The target was a bacterial thioredoxin family protein, possibly a single domain of a longer chain.

Target sequence: MPEEETGPVIKILGPGCPNCRRLEELVMEVLAELNLAVAVETVKDINEIAAHGVFGTPALIINKEIKVMGKVPGREALKEWLSGLHA

The binder was a nanobody (VHH) of 120 residues, with this starting sequence: QVQLQESGGGLVQAGGSLRLSCAASGSVSIIWETGWYRQAPGKQRELLASINFLGGTDYADSVKDRFTISRDNAKNTVYLQINSLKPEDTAVYYCNSDINDDYRGNEPYWGQGTQVTVSS

This is the structural model for those sequences.
């Protein structure tokens, strides 16, 4: 069975709803602003999304921690979270 | 906190034009989408036009030839140019925007409305 220890730092979970696309856009904009090159995975399969234990989409996972579920976070809140990924 | 305010309404003769403004103020990071609506007495509120953050627009068939939606991101303002006005266009005009608040995230906002009255 594959090991998950080295998985993507950022996961965006959602089946492609409007807010799911907005979260993707926002994450990419903030990563570019911060000049961060981190792995981002988008999970759109409903069964895989449910397997992550989320009950609402979009969901944002950073370093295996669910940061938001069922909403798009504020840009400055997201920027604070992602700034912690800088080496 | 985010607030929306409409302006630019008033009394105008048939055939005239107005430019309505929908200004967002406060902790606005991104305006994802704005729709202009109107509601006449005794009628349901109807969507007239929308514009998204990429500049994509959509119009109701009833106003497509006379109304133009546009935006000015530097001013956080969305405009509705309403031309060739008819008495049937008399209504309160509202804007509704999906906005990313810096710390609260995405929320919908409504303005309080601006009255447009078209005399024959």
């Amino acid at each position: 069975m594959p090991e998950e220890e080295t998985g993507p730092v950022i996961k965006i979970l959602g089946p492609g709803c409007p807010n799911c696309r907005r979260l993707e856009e926002l994450v990419m904009e903030v990563l570019a602003e911060l000049n961060l090159a981190v792995a981002v995975e988008t999970v759109k399969d409903i069964n895989e999304i449910a397997a992550h234990g989320v009950f609402g989409t979009p969901a944002l996972i950073i370093n295996k921690e669910i940061k938001v579920m069922g909403k798009v976070p504020g840009r400055e809140a997201l920027k604070e979270w992602l700034s912690g990924l800088h080496a | 906190q985010v607030q929306l305010q409409e302006s630019g309404g008033g009394l105008v003769q048939a055939g005239g034009s107005l430019r309505l403004s929908c200004a967002a103020s406060g902790s606005v990071s991104i305006i994802w989408e704005t729709g202009w609506y109107r509601q006449a007495p005794g009628k349901q509120r109807e969507l007239l036009a929308s514009i998204n953050f990429l500049g994509g627009t959509d119009y109701a068939d009833s106003v497509k030839d006379r109304f133009t939606i546009s935006r000015d991101n530097a001013k956080n303002t969305v405009y509705l140019q309403i031309n060739s006005l008819k008495p049937e266009d008399t209504a309160v005009y509202y804007c509704n925007s999906d906005i990313n608040d810096d710390y609260r995230g995405n929320e919908p906002y409504w303005g309080q409305g601006t009255q447009v009255t078209v005399s024959s």

The site on the target combined charged helical residues, including Arg22, Glu25, Arg75 and Glu76, with a loop running from Lys71 to Gly74. Numbering is sequential along each chain and follows no antibody scheme.

Each mutant was made from the best design so far, called the reference, and compared with it. All structures and binding changes were computed, not measured in the lab.

## Mutant 1: W32N

The binder's Trp32, in CDR1, lay against the target's Arg22 and Glu25. The prediction for W32N was a large setback. No reliable bound structure emerged, perhaps because asparagine was too small and polar to replace the broad indole surface.

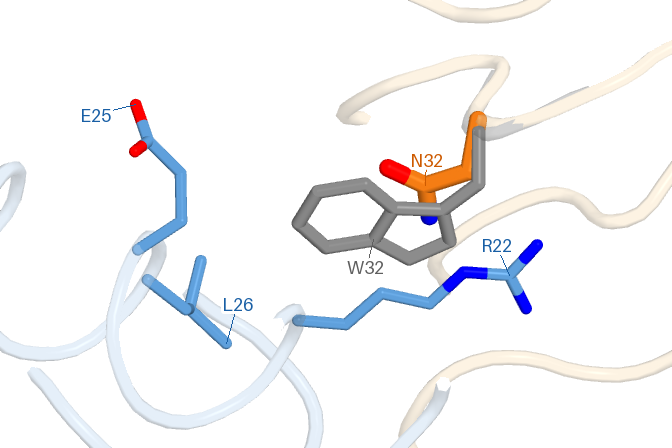
W32N overlaid on the reference pose by target Arg22, Glu25 and Leu26, with the old side chain gray, the new one orange and target residues blue. Only one of the repeated predictions is pictured each time, with dashes for its possible hydrogen bonds; a bond that most other predictions lack is treated as absent in the text.

## Mutant 2: S29K

Ser29 of CDR1 rested against the target's Arg75. Carrying S29K, the binder was expected to attach far less firmly. Its position became uncertain, but a long, positive lysine would plausibly both crowd and repel the arginine.

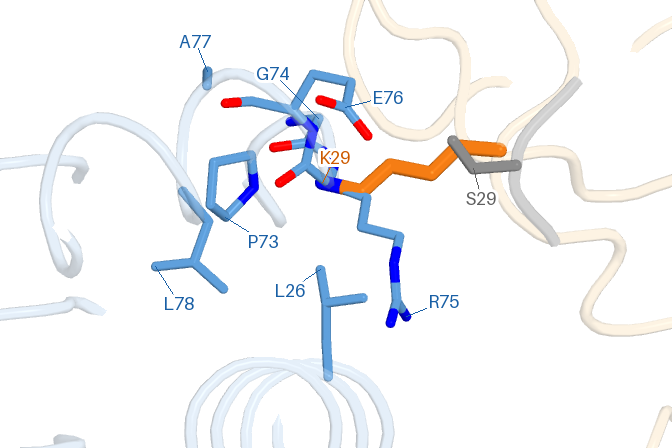
S29K overlaid on the reference pose, with target Arg75 and its neighbours.

## Mutant 3: E33R and F53L

Glu33 of CDR1 formed a salt bridge with target Arg22, while Phe53 of CDR2 leaned on target Glu25. Modelling E33R with F53L suggested poorer binding. The new contacts could not be trusted. Reversing the charge facing Arg22 was one possible cause and losing the aromatic ring another, but the two were not separated.

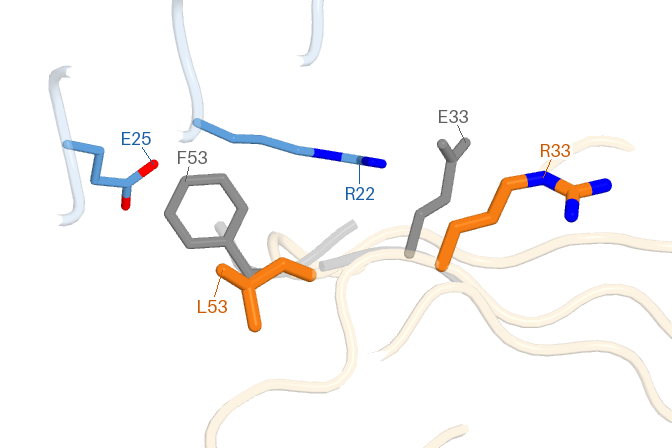
E33R and F53L with target Arg22 and Glu25.

## Mutant 4: F53Y

This substitution added a hydroxyl to the binder's Phe53, whose ring lay against target Glu25. The F53Y form was predicted to grip the target more tightly. Tyr53 kept the packing and donated a hydrogen bond to Glu25, although the binder's Trp32 lost its contact with that residue. Giving the carboxylate a polar partner probably explained the gain. This mutant became the reference.

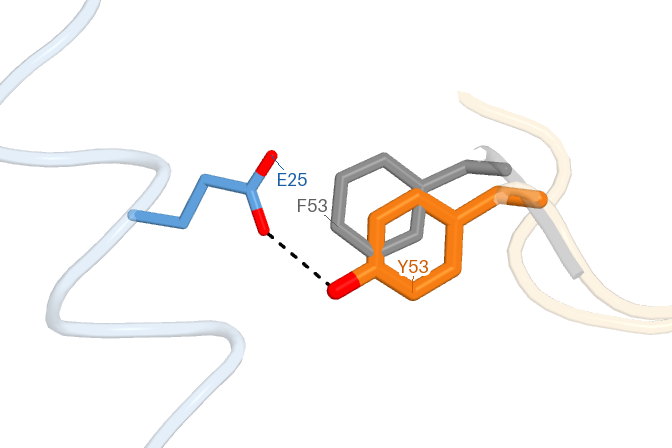
F53Y with target Glu25.

## Mutant 5: Y103F

Tyr103 of CDR3 sat against target Glu76. Removing its hydroxyl through Y103F was a computed setback. Phe103 still touched Glu76, so the contacts did not explain the loss. Tyr103 had hydrogen-bonded to target Glu80 in the starting design, hinting at a polar role, but that bond was not evident in the current reference.

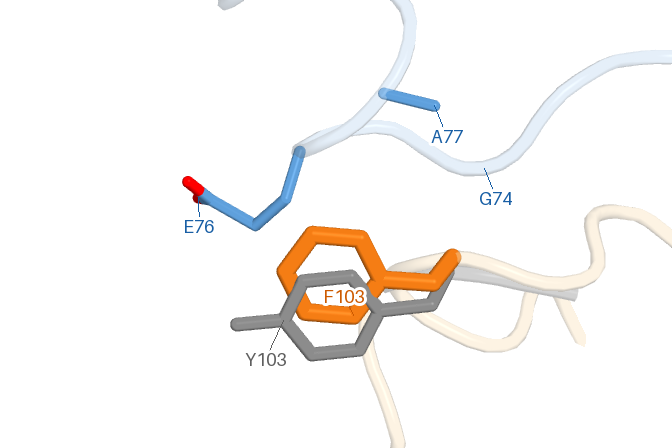
Y103F with target Gly74, Glu76 and Ala77.

## Mutant 6: Y103I

Here the same tyrosine beside target Glu76 gave way to a branched aliphatic residue. With Y103I, the binder was predicted to attach much less firmly, and it could not be placed with confidence. The loss exceeded that with phenylalanine, suggesting that the ring mattered as well as the hydroxyl.

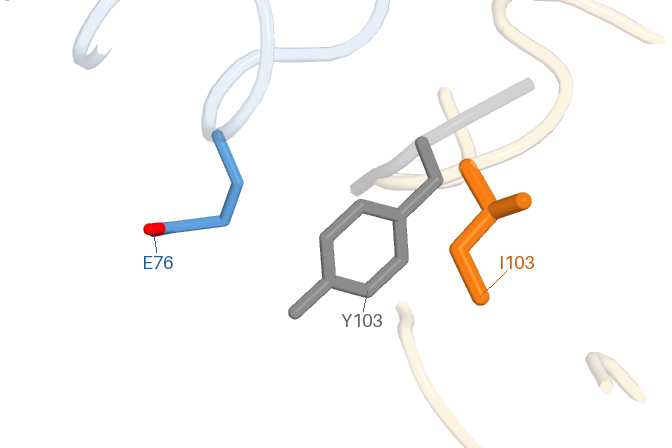
Y103I overlaid on the reference pose, with target Glu76.

## Mutant 7: D98E

In the reference, Asp98 of CDR3 only grazed target Arg22. The calculation for D98E suggested essentially unchanged binding. Glu98 made the same marginal contact, so an extra methylene apparently mattered little when the charge was kept. The substitution was not adopted from this mutant.

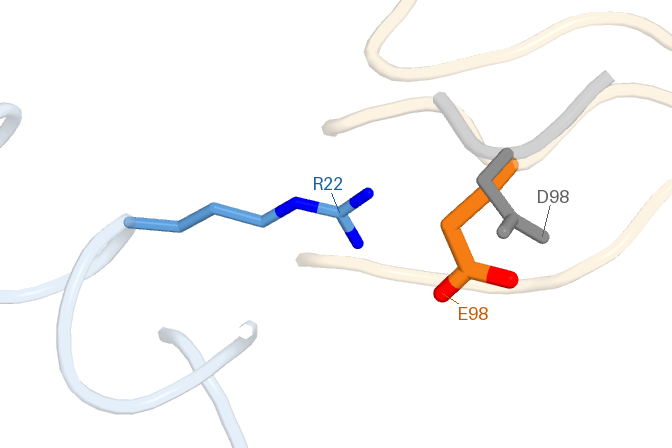
D98E with target Arg22.

## Mutant 8: N106I

Asn106 of CDR3 nestled against target Val72, and their backbones shared a hydrogen bond. The N106I form was expected to grip far less tightly, and it gave no dependable pose. Backbone pairing requires a particular local shape, which a β-branched, nonpolar isoleucine may have disturbed.

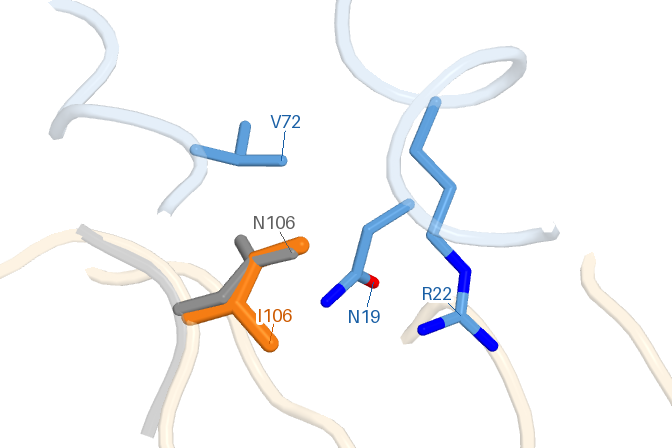
N106I with target Asn19, Arg22 and Val72.

## Mutant 9: N100I and Y103S

Asn100 of CDR3 hydrogen-bonded to the target backbone at Pro73 and Arg75 and touched Gly74, while the binder's Tyr103 met target Glu76. Together, N100I and Y103S were a large predicted setback. No credible complex was obtained. Isoleucine lacked the hydrogen-bonding amide and serine lacked the ring, so either or both could have been responsible.

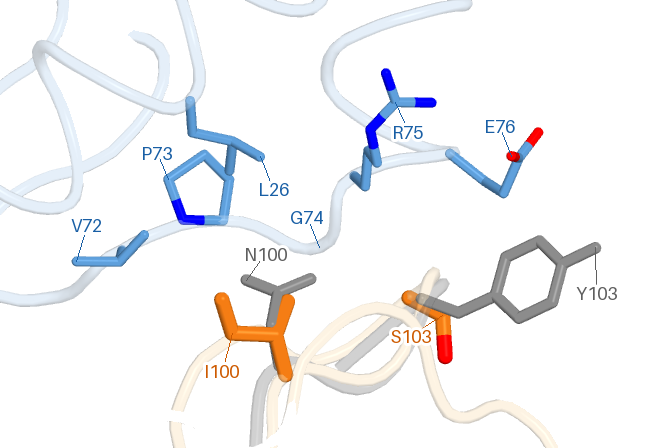
N100I and Y103S overlaid on the reference pose, with target Leu26 and Val72 through Glu76.

## Mutant 10: N100R and G105F

The binder's Asn100 held the target backbone, and its Gly105 brushed target Val72, Pro73 and Gly74. Modelling N100R with G105F pointed to much poorer binding and left the bound arrangement unresolved. There may have been too little room for bulky side chains against the target loop, although neither substitution was tested alone.

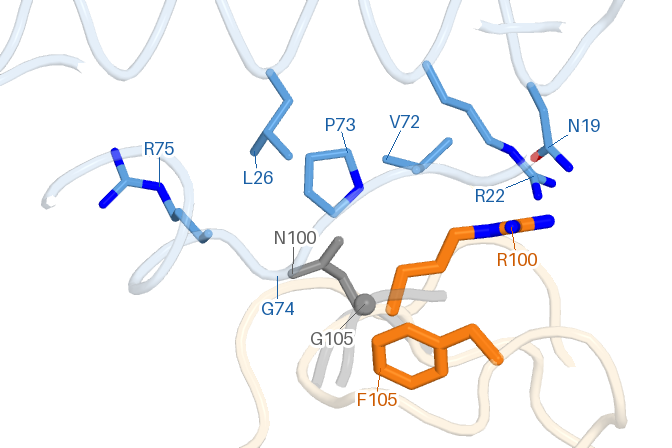
N100R and G105F overlaid on the reference pose, with target residues including Val72 through Arg75.

## Mutant 11: E33P

The binder's Glu33 made only slight contact with target Arg22 in this reference. The computed result for E33P was a major setback, with no trustworthy structure to inspect. Proline removed a complementary charge and may also have distorted the backbone next to Trp32 in CDR1.

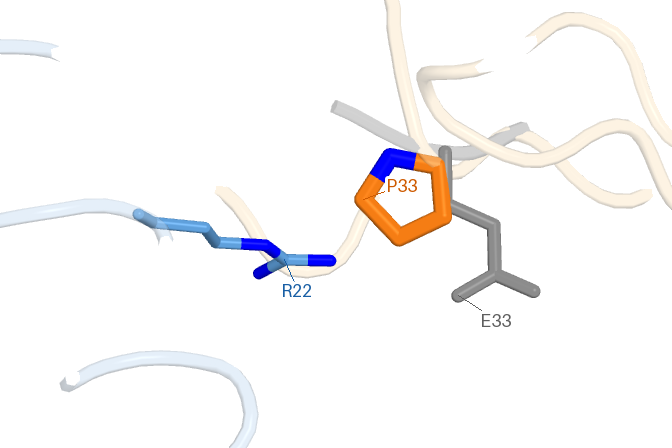
E33P overlaid on the reference pose, with target Arg22.

## Mutant 12: I30M

Ile30 of CDR1 lightly touched target Leu26 and Glu29. Carrying I30M, the binder was expected to attach less firmly. Met30 grazed only Glu29. Elsewhere in the binder, Trp32 gained contact with target Leu26, while Tyr53 lost its hydrogen bond to target Glu25. The cost may therefore have come indirectly, through shifts in neighbouring residues.

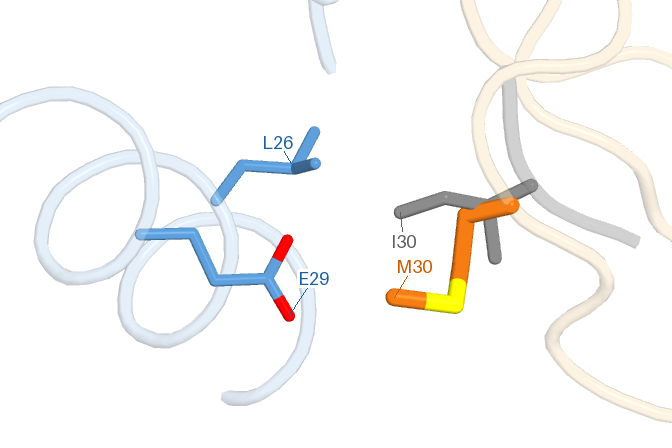
I30M with target Leu26 and Glu29.

## Mutant 13: W32D and E107Q

The binder's Trp32 lay on target Arg22, and Glu107 of CDR3 formed a salt bridge with target Lys71. The form with W32D and E107Q was predicted to grip much less tightly. Its placement was unreliable. The result resembled that of W32N, consistent with a need for the indole, but neutralizing the partner of Lys71 could also have contributed.

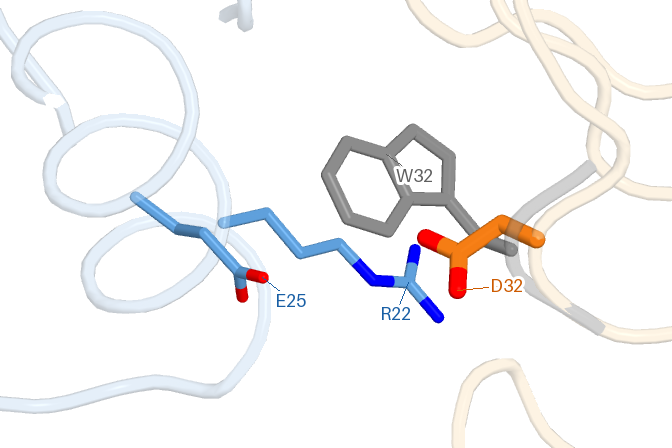
W32D overlaid on the reference pose, with target Arg22 and Glu25.

## Mutant 14: L54R

Leu54 of CDR2 had no consistent contact with the target. The prediction for L54R was an improvement. Arg54 formed a salt bridge with target Glu25, so its length and positive charge probably let an idle position reach a nearby acid. L54R joined F53Y in the reference.

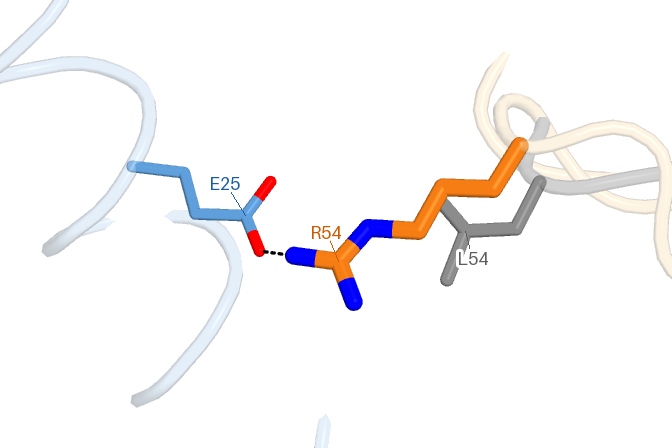
L54R with target Glu25.

## Mutant 15: D98E and D102Y

In this reference, the binder's Asp98 formed a salt bridge with target Arg22. Asp102 of CDR3 made backbone-to-backbone hydrogen bonds with target Arg75, Glu76 and Ala77 and rested against Glu76. With D98E and D102Y, the binder was predicted to attach more firmly.

Glu98 only skimmed Arg22. Tyr102 kept the backbone bonds to Arg75 and Glu76 and lay against both residues. The binder's Ser29 gained a hydrogen bond to target Arg75, and its Trp32 spread onto target Glu25 and Leu26. In exchange, the binder lost the hydrogen bond from Tyr53 to target Glu25, along with the packing of Asn100 on target Gly74 and of Tyr103 on target Ala77.

Removing a negative charge beside Glu76 was a plausible reason for the gain. D98E alone had been neutral, which pointed toward D102Y, although that comparison used an earlier reference. Both substitutions were carried forward.

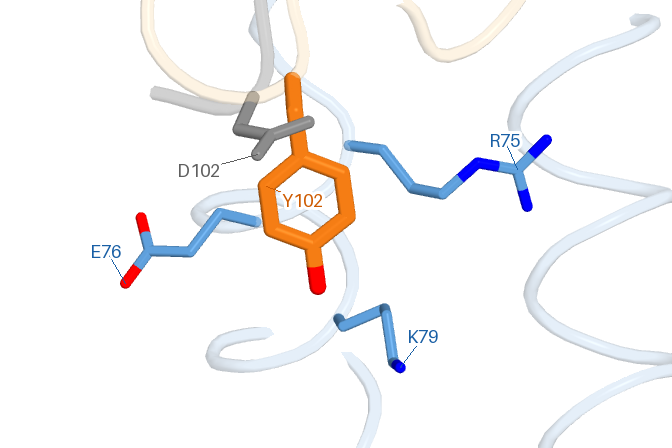
D102Y with target Arg75, Glu76 and Lys79.

## Mutant 16: Y102R

The binder's new Tyr102 lay against target Arg75 and Glu76 and bonded to their backbone. Modelling Y102R suggested about the same binding. Arg102 kept the backbone bonds and the contact with Glu76, trading the packing on Arg75 for a salt bridge with Glu76. These interactions may have offset each other, and both side chains avoided aspartate's negative charge. The reference kept Tyr102.

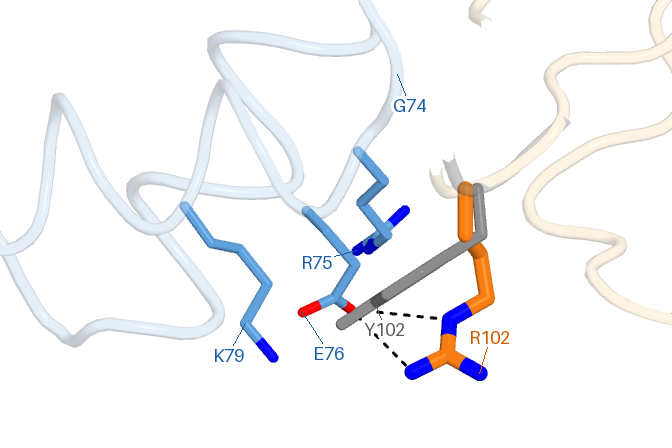
Y102R with target Gly74, Arg75, Glu76 and Lys79.

## Mutant 17: Y103R

The binder's Tyr103 still rested on target Glu76. The Y103R form was expected to grip less tightly. Arg103 made a salt bridge with Glu76, but the bridge between binder Arg54 and target Glu25 disappeared. The new charge pair apparently could not compensate for losing both that bridge and the tyrosine, and the reference stayed as it was.

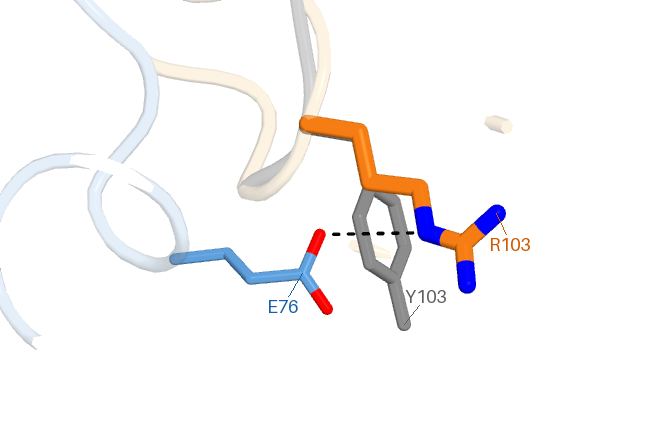
Y103R with target Glu76.

## The final design

The best design was mutant 15, which carried F53Y, L54R, D98E and D102Y. It was predicted to bind far better than the starting nanobody, and its interface was modelled with confidence.

Final sequence: QVQLQESGGGLVQAGGSLRLSCAASGSVSIIWETGWYRQAPGKQRELLASINYRGGTDYADSVKDRFTISRDNAKNTVYLQINSLKPEDTAVYYCNSEINDYYRGNEPYWGQGTQVTVSS

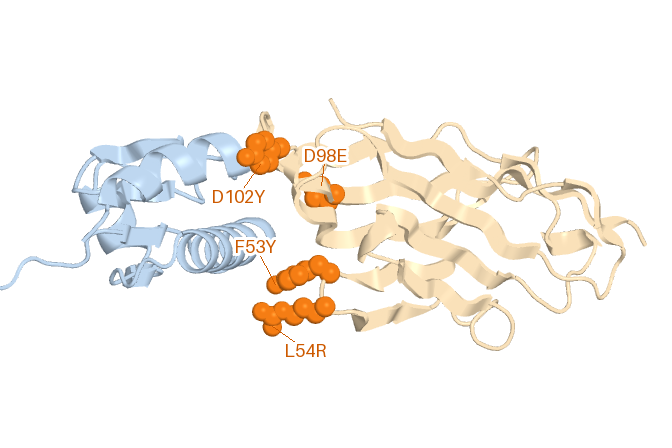
The final complex, with the target pale blue, the binder pale orange and side chains that differ from the start as orange spheres.

## What the target wanted from a binder

Along the target helix bearing Arg22, Glu25 and Leu26, the predictions favored aromatic surfaces flanked by complementary charges. The binder's Trp32 covered all three residues, its Glu33 paired with Arg22, and its Tyr53 and Arg54 converged on Glu25. Either aspartate or glutamate served at binder position 98.

Along target Val72 to Glu76, they favored a CDR3 able to hydrogen-bond to the backbone, with asparagines at 100 and 106 and possibly a small residue at 105. Binder position 102 accepted tyrosine or arginine and seemed less suited to an acid, whereas 103 preferred tyrosine to every alternative tried. A small, polar Ser29 suited the binder's approach to target Arg75.

The predictions argued against shrinking the binder's Trp32, or placing lysine at 29, methionine at 30, proline at 33 or isoleucine at 106. Replacing Asn100 also looked risky, though it was only tried alongside other substitutions. A new salt bridge was favored when it came from an unused position, but brought no predicted gain when it replaced a tyrosine already in contact with the target.